The binder covered a surface of its target, a DUF3090 family protein, where the edge of a β-sheet lay beside an α-helix. The third strand of the 65-residue minibinder paired with that edge through backbone hydrogen bonds, while its helix rested against the target helix.

Target sequence: MSAMDTPEHDYGRAVSIDAEAIGRPGQRRFRLLVRGDGRSACLWMEKQQLGAIGEWMTEVLERLDKDRPTPEPPEPPGDILEPFELDFRASQIGLGYAEDANLFAIQAFDSDLAIERESPSFRCFLNRGQCRFLSRKIAEVVAGGRPICPLCELPMEPEGHVCPKSNGHHLGAG

Starting binder sequence: QKKKAYKYRFKFALFLSGGLRFYLIPDPNGWLWFYFSADKDDKNFKELARAFLKIFFRFLKKKKQ

The predicted pose of the binder on its target:
């Protein structure tokens, strides 16, 4: 069936969404957290899969921003806490965008059977502000924090970086 | 759009042992979907994912025709 088949667990419009890395450097595990429809989900994946979600969101948002600036993202959501209704390692991720509705979607498949049946185990929808928050959070999580300045090797501040090796000139993350 | 049930799947048979899968599905309801394997760690994943993102955005541009 198509990617629009009803998922086993449809969270609708997400209330909160977040990304985390858990563990020590070199041993980190990565997950998405979603709260919606009175429920919470925890979706584990590899670092590079999480990064692909962030890059996809960034590029869609950049396309939209060419027509007009996106408003500031909403404040970060509150904690998305246990108990999780869903807690699985995603075998496949689906990312959807509908320009007419201005909506983003995330699907996750918990098994090879779910993939073969084309039936997502999980789905939620996000608005533009939630995607901007999540894309920024993913970039931080995947990089382990702030980006590193190539000149002085110090972390760069979100608002800009006064580099000691550039005579006080500001440098952006590369 | 000229077809309602127009589906594209881009499966990539990998030369490596990873078994990565990527595909793109334009949905007649106006949704465009991009799928990828999430439980495999593969050194080619990032390059392939970025290639499919470029295709994804070409489909978005063509929806105006």
């Amino acid at each position: 069936m198509s990617a629009m088949d009803t998922p086993e667990h449809d969270y609708g419009r997400a209330v909160s969404i977040d990304a985390e890395a858990i563990g020590r450097p070199g041993q980190r595990r990565f997950r998405l957290l979603v709260r919606g429809d009175g429920r919470s989900a925890c979706l584990w994946m590899e670092k590079q899969q999480l990064g692909a979600i962030g890059e996809w969101m960034t590029e869609v948002l950049e396309r939209l921003d060419k027509d007009r600036p996106t408003p500031e993202p909403p404040e970060p959501p509150g904690d998305i806490l246990e108990p999780f209704e869903l807690d699985f390692r995603a075998s496949q991720i689906g990312l959807g965008y509908a320009e007419d509705a201005n909506l983003f979607a995330i699907q996750a498949f918990d098994s090879d059977l779910a993939i073969e049946r084309e039936s997502p185990s999980f789905r939620c929808f996000l608005n533009r502000g939630q995607c901007r928050f999540l894309s920024r959070k993913i970039a931080e999580v995947v990089a382990g924090g702030r980006p590193i300045c190539p000149l002085c090797e110090l972390p760069m501040e979100p608002e800009g970086h006064v580099c000691p090796k550039s005579n006080g000139h500001h440098l952006g993350a590369g | 759009q000229k077809k309602k049930a127009y589906k594209y799947r881009f499966k990539f048979a990998l030369f490596l042992s990873g078994g990565l899968r990527f595909y793109l599905i334009p949905d007649p309801n106006g949704w465009l979907w991009f799928y990828f394997s999430a439980d495999k760690d593969d050194k080619n994943f990032k390059e392939l994912a970025r290639a499919f993102l470029k295709i994804f955005f070409r489909f978005l541009k063509k929806k105006k025709q």

All structures and binding outcomes described here were predicted by computer rather than measured. In each trial, a script made replacements in the parent sequence, meaning the best design up to that point, and they were carried forward only if the prediction improved.

## Trial 1: Gly30 and Tyr35

Applied to the starting binder, Gly30Arg and Tyr35Ile were predicted to be highly detrimental to binding. Binder Gly30 had lain close to target Tyr97, Ala98 and Glu99, while binder Tyr35 had covered target Gln92, Gly94 and Phe109 and hydrogen-bonded to Gln107. The variant could not be placed reliably on the target, so the cause remained unresolved.

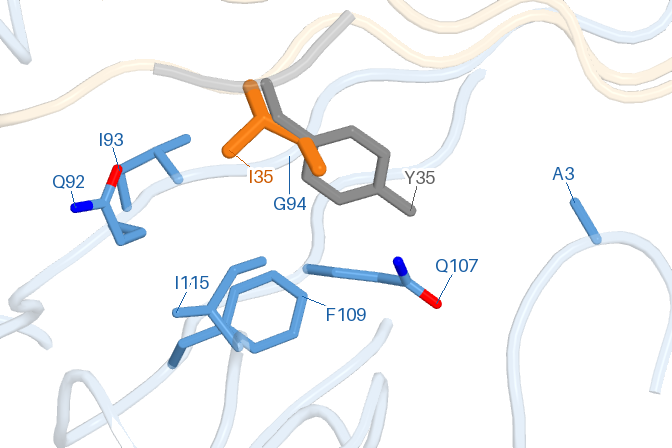
Tyr35Ile, with the old side chain in gray, the new one in orange, and target residues including Gln92, Gln107 and Phe109 in blue. The close-ups each come from a single predicted structure, whose polar contacts are dashed; some don't hold up in repeat predictions, and the text doesn't count them.

## Trial 2: Phe57 and Lys64

Grafting Phe57Leu and Lys64Arg onto the parent sequence improved its predicted grip on the target. In the binder helix, Leu57 kept the contacts with target Glu59 and Val60 and added Arg63. Binder Arg64 formed salt bridges with target Asp67 and Glu99, where lysine had found no lasting partner. Arginine's broad guanidinium group may have suited this acidic pair, although neither replacement was tested alone. Both were carried forward.

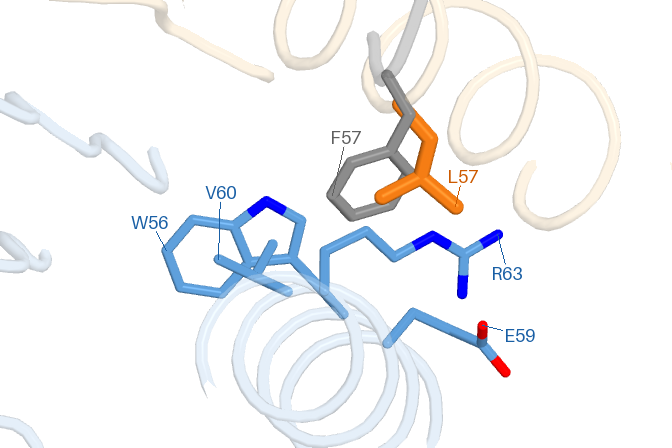
Phe57Leu beside target Trp56, Glu59, Val60 and Arg63.

## Trial 3: Trp31, Phe34 and Ser37

Trp31Ile, Phe34Leu and Ser37Lys, all in the pairing strand, seemed to diminish predicted affinity. Binder Trp31 had spread over a largely hydrophobic target patch including Tyr97, Ala98, Leu103, Ala105 and Phe125, of which isoleucine reached only Ala98. Binder Leu34 kept its backbone hydrogen bond but lost contact with target Trp56. A new salt bridge from binder Lys37 to target Asp112 apparently could not offset the lost aromatic packing.

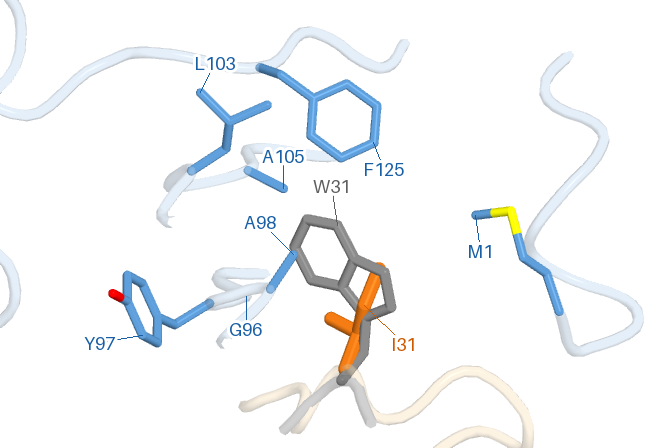
Trp31Ile among target Tyr97, Ala98, Leu103, Ala105 and Phe125.

## Trial 4: Pro28 and Asp39

With Pro28Lys and Asp39Tyr, both in binder loops, predicted binding held roughly steady, and the parent sequence was retained. Position 28 had no persistent target contact in either form, and position 39 exchanged packing against target Ser91 for a glancing approach to Glu46. A salt bridge from binder Lys11 to target Glu118 also disappeared, suggesting that these peripheral contacts mattered little.

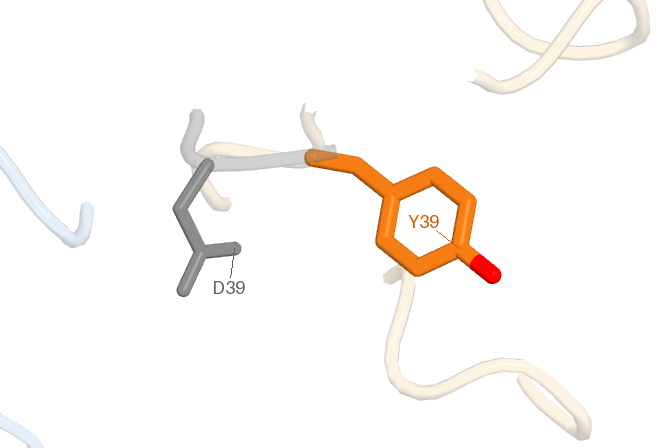
Asp39Tyr, with the old binder laid onto the new pose and no target residue near enough to draw.

## Trial 5: Leu32 and Leu57

Leu32Trp and Leu57Glu appeared to hurt modelled binding severely. Binder Leu32 had shared a backbone hydrogen bond with target Tyr97, and binder Leu57 had rested on the target helix. No dependable complex emerged, but a carboxylate would plausibly be unwelcome beside the target's acidic Glu59 and nonpolar Val60.

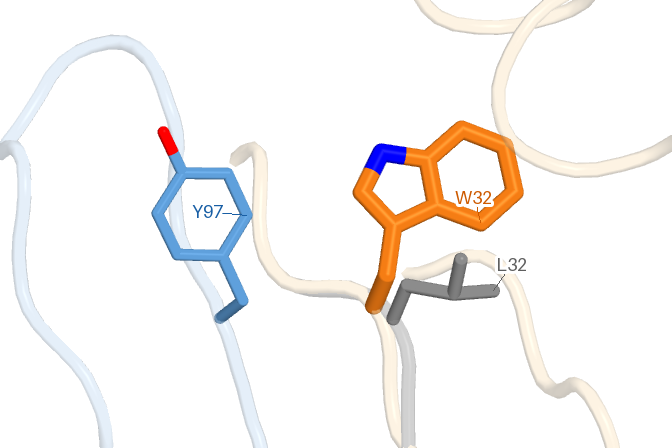
Leu32Trp next to target Tyr97.

## Trial 6: Trp33 and Asp42

Carrying Trp33Phe and Asp42Ile, the design was expected to bind more weakly than the parent sequence. Binder Phe33 still met target Leu95, Gly96, Ala105 and Gln107 and added Ala3 and Met4, while loop position 42 only grazed target Gln48 in either form. The neighbouring binder Phe34 lost target Trp56, but the contacts offered no clear explanation.

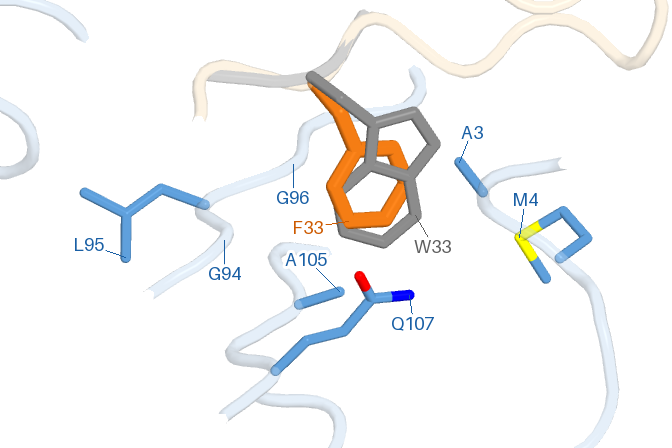
Trp33Phe against target Met4, Leu95, Gly96, Ala105 and Gln107.

## Trial 7: Ala5 and Tyr23

Ala5Thr and Tyr23Val were predicted to be detrimental to binding. Binder loop position 5 made no stable target contact before or after, and valine in the second strand lost only the tyrosine's faint contact with target Gln92. Such small interface changes did not account for the decline.

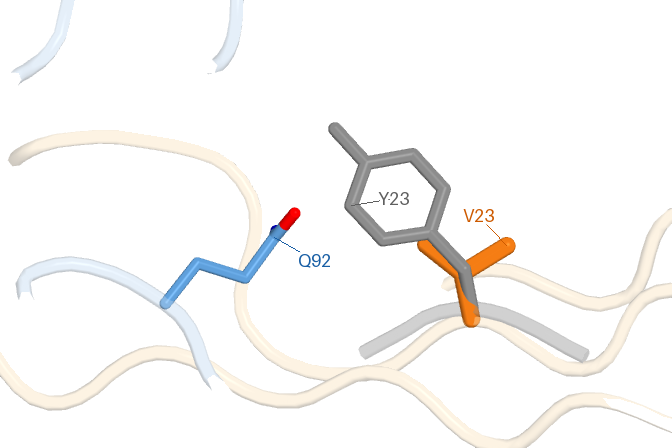
Tyr23Val near target Gln92.

## Trial 8: Asn29 and Leu57

Introducing Asn29Leu and Leu57Glu greatly loosened the binder's computed grip. Binder Leu29, in a loop, picked up target Met4. Binder Glu57 formed a salt bridge with target Arg63 but gave up Glu59 and Val60. Both designs containing Glu57 thus fared badly, which suggested that a charge pair was a poor substitute for hydrophobic packing here, although the replacement was never isolated.

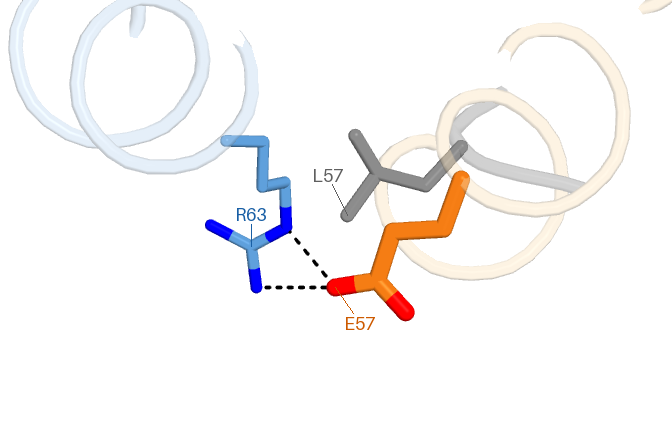
Leu57Glu and target Arg63, with the old binder laid onto the new pose.

## Trial 9: Lys46, Ala49 and Leu60

Lys46Arg, Ala49Asp and Leu60His seemed to diminish predicted affinity sharply. In the binder helix, Lys46 had skimmed target Gln48 and Glu55, Ala49 had just reached target Ala52, and Leu60 had leaned on target Tyr97. The variant had no trustworthy binding geometry. Placing polar groups against nonpolar target surface was one possible cause.

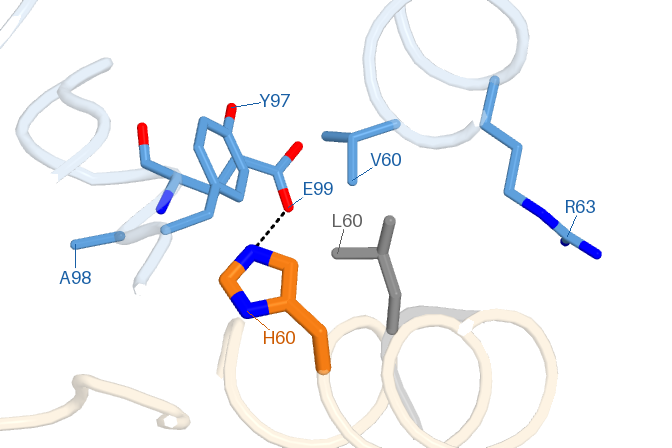
Leu60His among target Val60, Arg63, Tyr97 and Glu99.

## Trial 10: Tyr35 and Asp39

With Tyr35Val and Asp39Tyr, predicted binding weakened. Binder Val35 touched only target Gly94, losing Gln92, Phe109 and the hydrogen bond to Gln107, while binder Tyr39 hardly engaged the target. Because Asp39Tyr had been tolerated in trial 4, the short, nonpolar valine was the likelier cause.

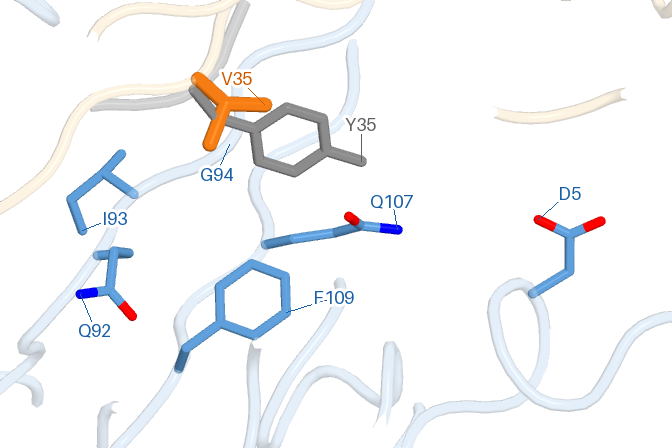
Tyr35Val beside target Gln92, Gly94, Gln107 and Phe109.

## Trial 11: Ala5 and Phe45

Ala5Asn and Phe45Thr appeared to hurt computed binding badly. Binder position 5 again stayed out of the interface. In the binder helix, Phe45 had covered target Gln48, Gln49 and Ala52, whereas threonine held none of them. The loss of the large ring against the target helix was the most plausible explanation.

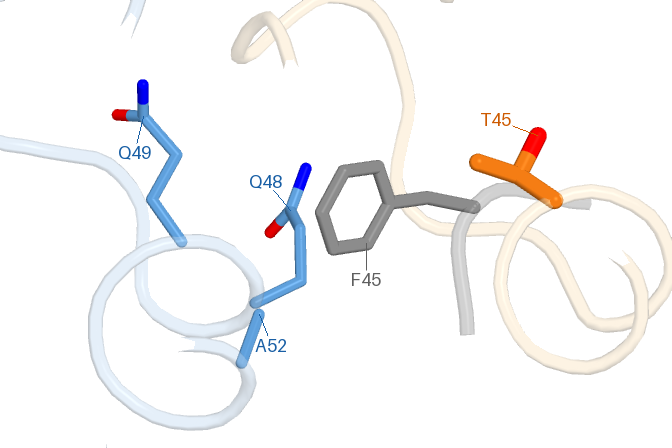
Phe45Thr opposite target Gln48, Gln49 and Ala52.

## Trial 12: Ala38 and Phe45

Carrying Ala38Met and Phe45Asn, the design was predicted to be a much weaker binder than the parent sequence. Binder Ala38, just beyond the pairing strand, had nestled against target Gln49, Ala90, Gln92 and Ile93 and made a backbone hydrogen bond with Ser91. Methionine met target Gln48 instead, perhaps because it was too large for that niche. Binder Asn45, like threonine before it, lost the contacts of the phenylalanine.

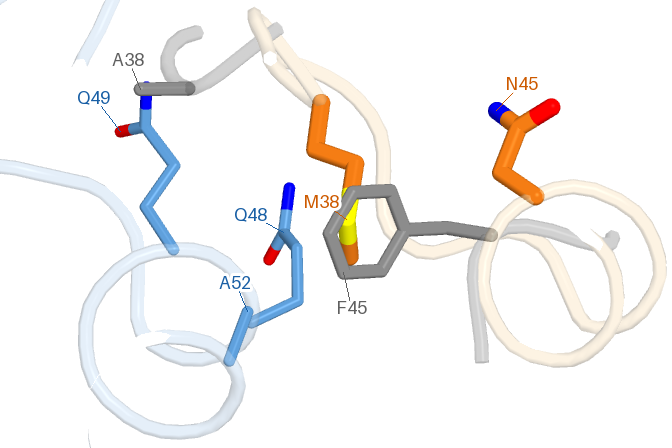
Ala38Met and Phe45Asn near target Gln48, Gln49 and Ala52, with the old binder laid onto the new pose.

## Trial 13: Phe34, Tyr35 and Ser37

Applied to the pairing strand, Phe34Val, Tyr35Met and Ser37His were predicted to be strongly detrimental. Binder Val34 stayed paired with target Leu95 but no longer reached Trp56. Binder Met35 retained much of the tyrosine's packing without its hydrogen bond to target Gln107, and binder His37 bonded to the backbone of target Ser91 in place of Gln49. The loss could not be apportioned among the three.

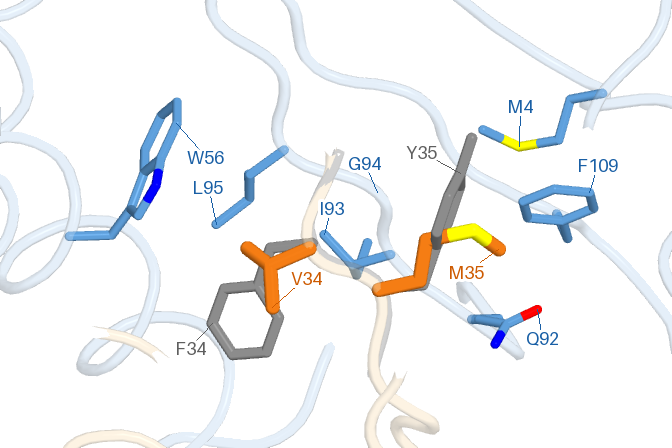
Tyr35Met and Phe34Val with target Trp56, Gln92, Gly94, Leu95 and Phe109.

## Trial 14: Phe36, Phe45 and Lys46

Grafting Phe36Tyr, Phe45Leu and Lys46Asn onto the parent sequence drastically loosened its modelled grip, and no reliable complex was obtained. Binder Phe36 had sat between the target's helix (Gln49, Ala52) and edge strand (Ile93, Leu95), with binder Phe45 on the same stretch of helix and Lys46 at the margin. Burying a hydroxyl or removing the adjacent ring could each have disturbed this cluster.

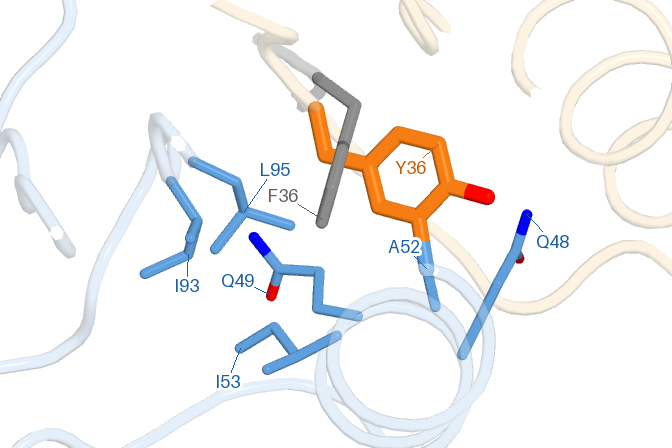
Phe36Tyr among target Gln49, Ala52, Ile53, Ile93 and Leu95.

## Trial 15: Tyr35 and Asp41

Tyr35Ser and Asp41Tyr seemed to leave predicted affinity essentially intact and were not carried forward. Binder Ser35 lost the ring's contacts but hydrogen-bonded to target Gln92 and the backbone of Ile93, while binder Tyr41, in a loop, settled more fully against target Gln48. Either gain may have compensated, so an aromatic residue at position 35 did not appear essential.

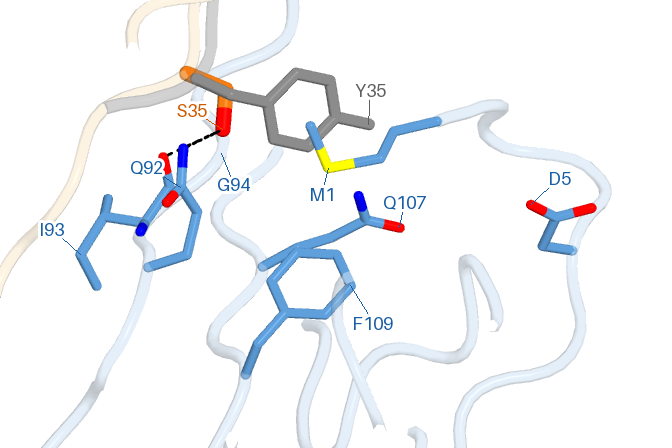
Tyr35Ser beside target Gln92, Ile93, Gln107 and Phe109.

## Trial 16: Arg21 and Arg64

With Arg21Phe and Arg64Val, computed binding weakened. Position 21, in the binder's second strand, lost only marginal contacts with target Gln92, Asp112 and Ile115. Binder Val64 still touched target Glu99 but could not form salt bridges with it or Asp67, consistent with a contribution from those charge pairs.

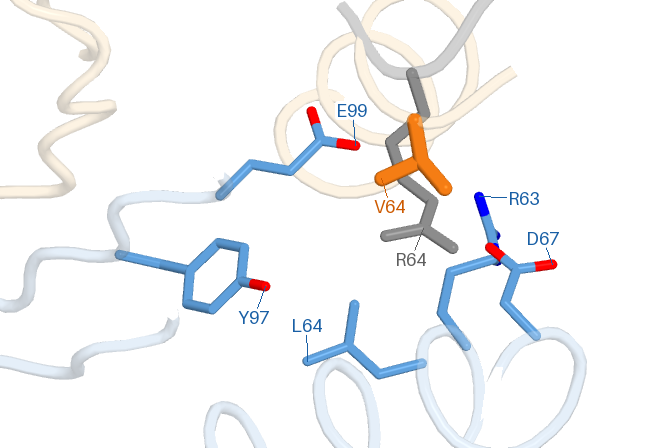
Arg64Val near target Arg63, Asp67 and Glu99.

## Trial 17: Tyr35, Leu53 and Lys61

Tyr35Lys, Leu53Ile and Lys61Glu appeared to help predicted binding. Binder Lys35 lay along target Gln92 and Gly94, giving up Gln107 and Phe109 but forming a salt bridge with Asp5. In the binder helix, Ile53 preserved contacts with target Glu55, Trp56 and Glu59. Binder Glu61, unlike the unengaged lysine, paired with target Arg63, which ceased to touch binder Leu57. The two new salt bridges offered a plausible explanation, though no single replacement could be credited. All three were carried forward.

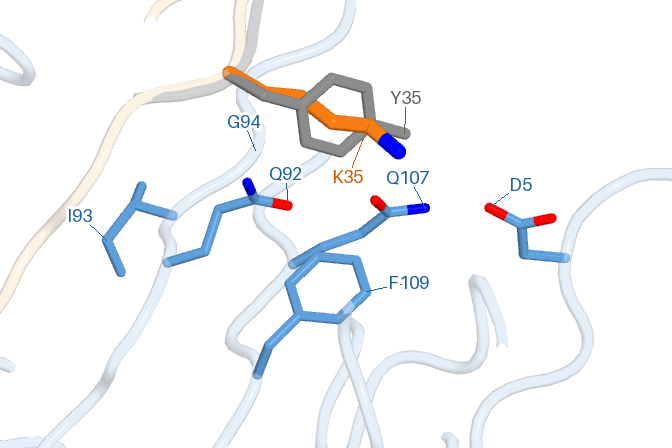
Tyr35Lys with target Asp5, Gln92, Gly94 and Gln107.

## Trial 18: Arg50 and Phe56

Carrying Arg50Lys and Phe56Leu in its helix, the binder was expected to be far weaker than the new parent sequence. Binder Lys50 still touched target Glu55 but lost the salt bridge, and binder Leu56 kept target Trp56 but lost Val60. Each replacement preserved charge or hydrophobicity, so side-chain reach and shape probably mattered at one or both positions.

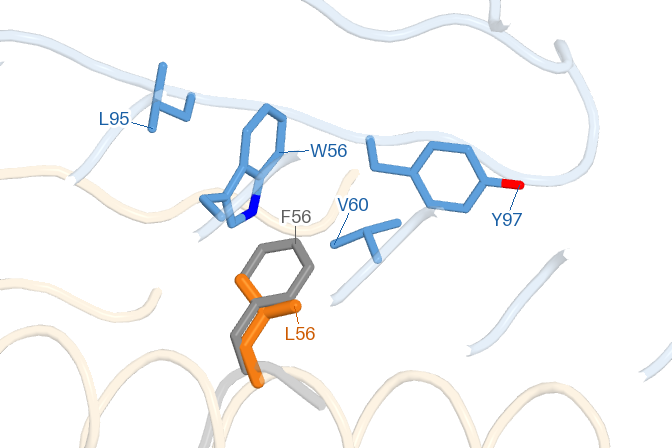
Phe56Leu among target Trp56, Val60, Leu95 and Tyr97.

## The final design and the target's preferences

The best design came from trial 17 and combined Tyr35Lys, Leu53Ile, Phe57Leu, Lys61Glu and Lys64Arg. It was predicted to bind far better than the starting binder, with a confidently modelled interface.

Final binder sequence: QKKKAYKYRFKFALFLSGGLRFYLIPDPNGWLWFKFSADKDDKNFKELARAFIKIFLRFLEKKRQ

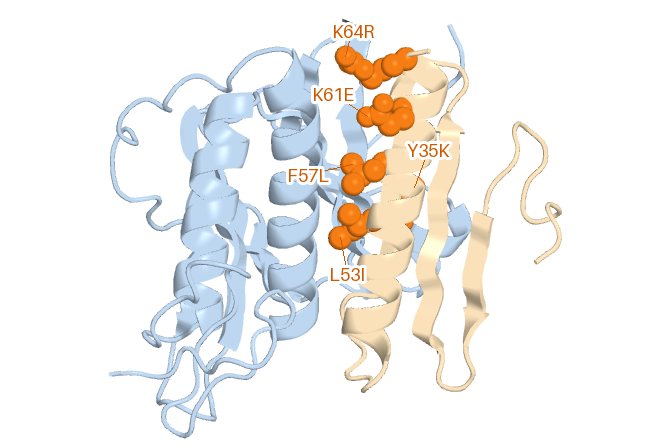
The final complex, with the target in pale blue, the binder in pale orange and side chains that differ from the start as orange spheres.

The predictions favored a binder strand paired with the target's sheet edge, bearing tryptophans at 31 and 33 and phenylalanines at 34 and 36, followed by a small alanine at 38. Position 35 seemed to need a polar group more than a ring: tyrosine, serine and lysine were accommodated, whereas designs with isoleucine, valine or methionine lost ground.

Along the binder helix, they favored phenylalanines at 45 and 56 and aliphatic side chains at 53, 57 and 60. Complementary charges bordered this packing, with binder Arg50 facing target Glu55, Glu61 facing target Arg63, and Arg64 facing target Asp67 and Glu99. Because replacements always came in groups, these preferences remained inferences. On that basis, the changes to avoid were shrinking the core aromatic residues, placing charged or polar groups on the helix's nonpolar contact face, and removing the arginines that paired with the target's acidic residues.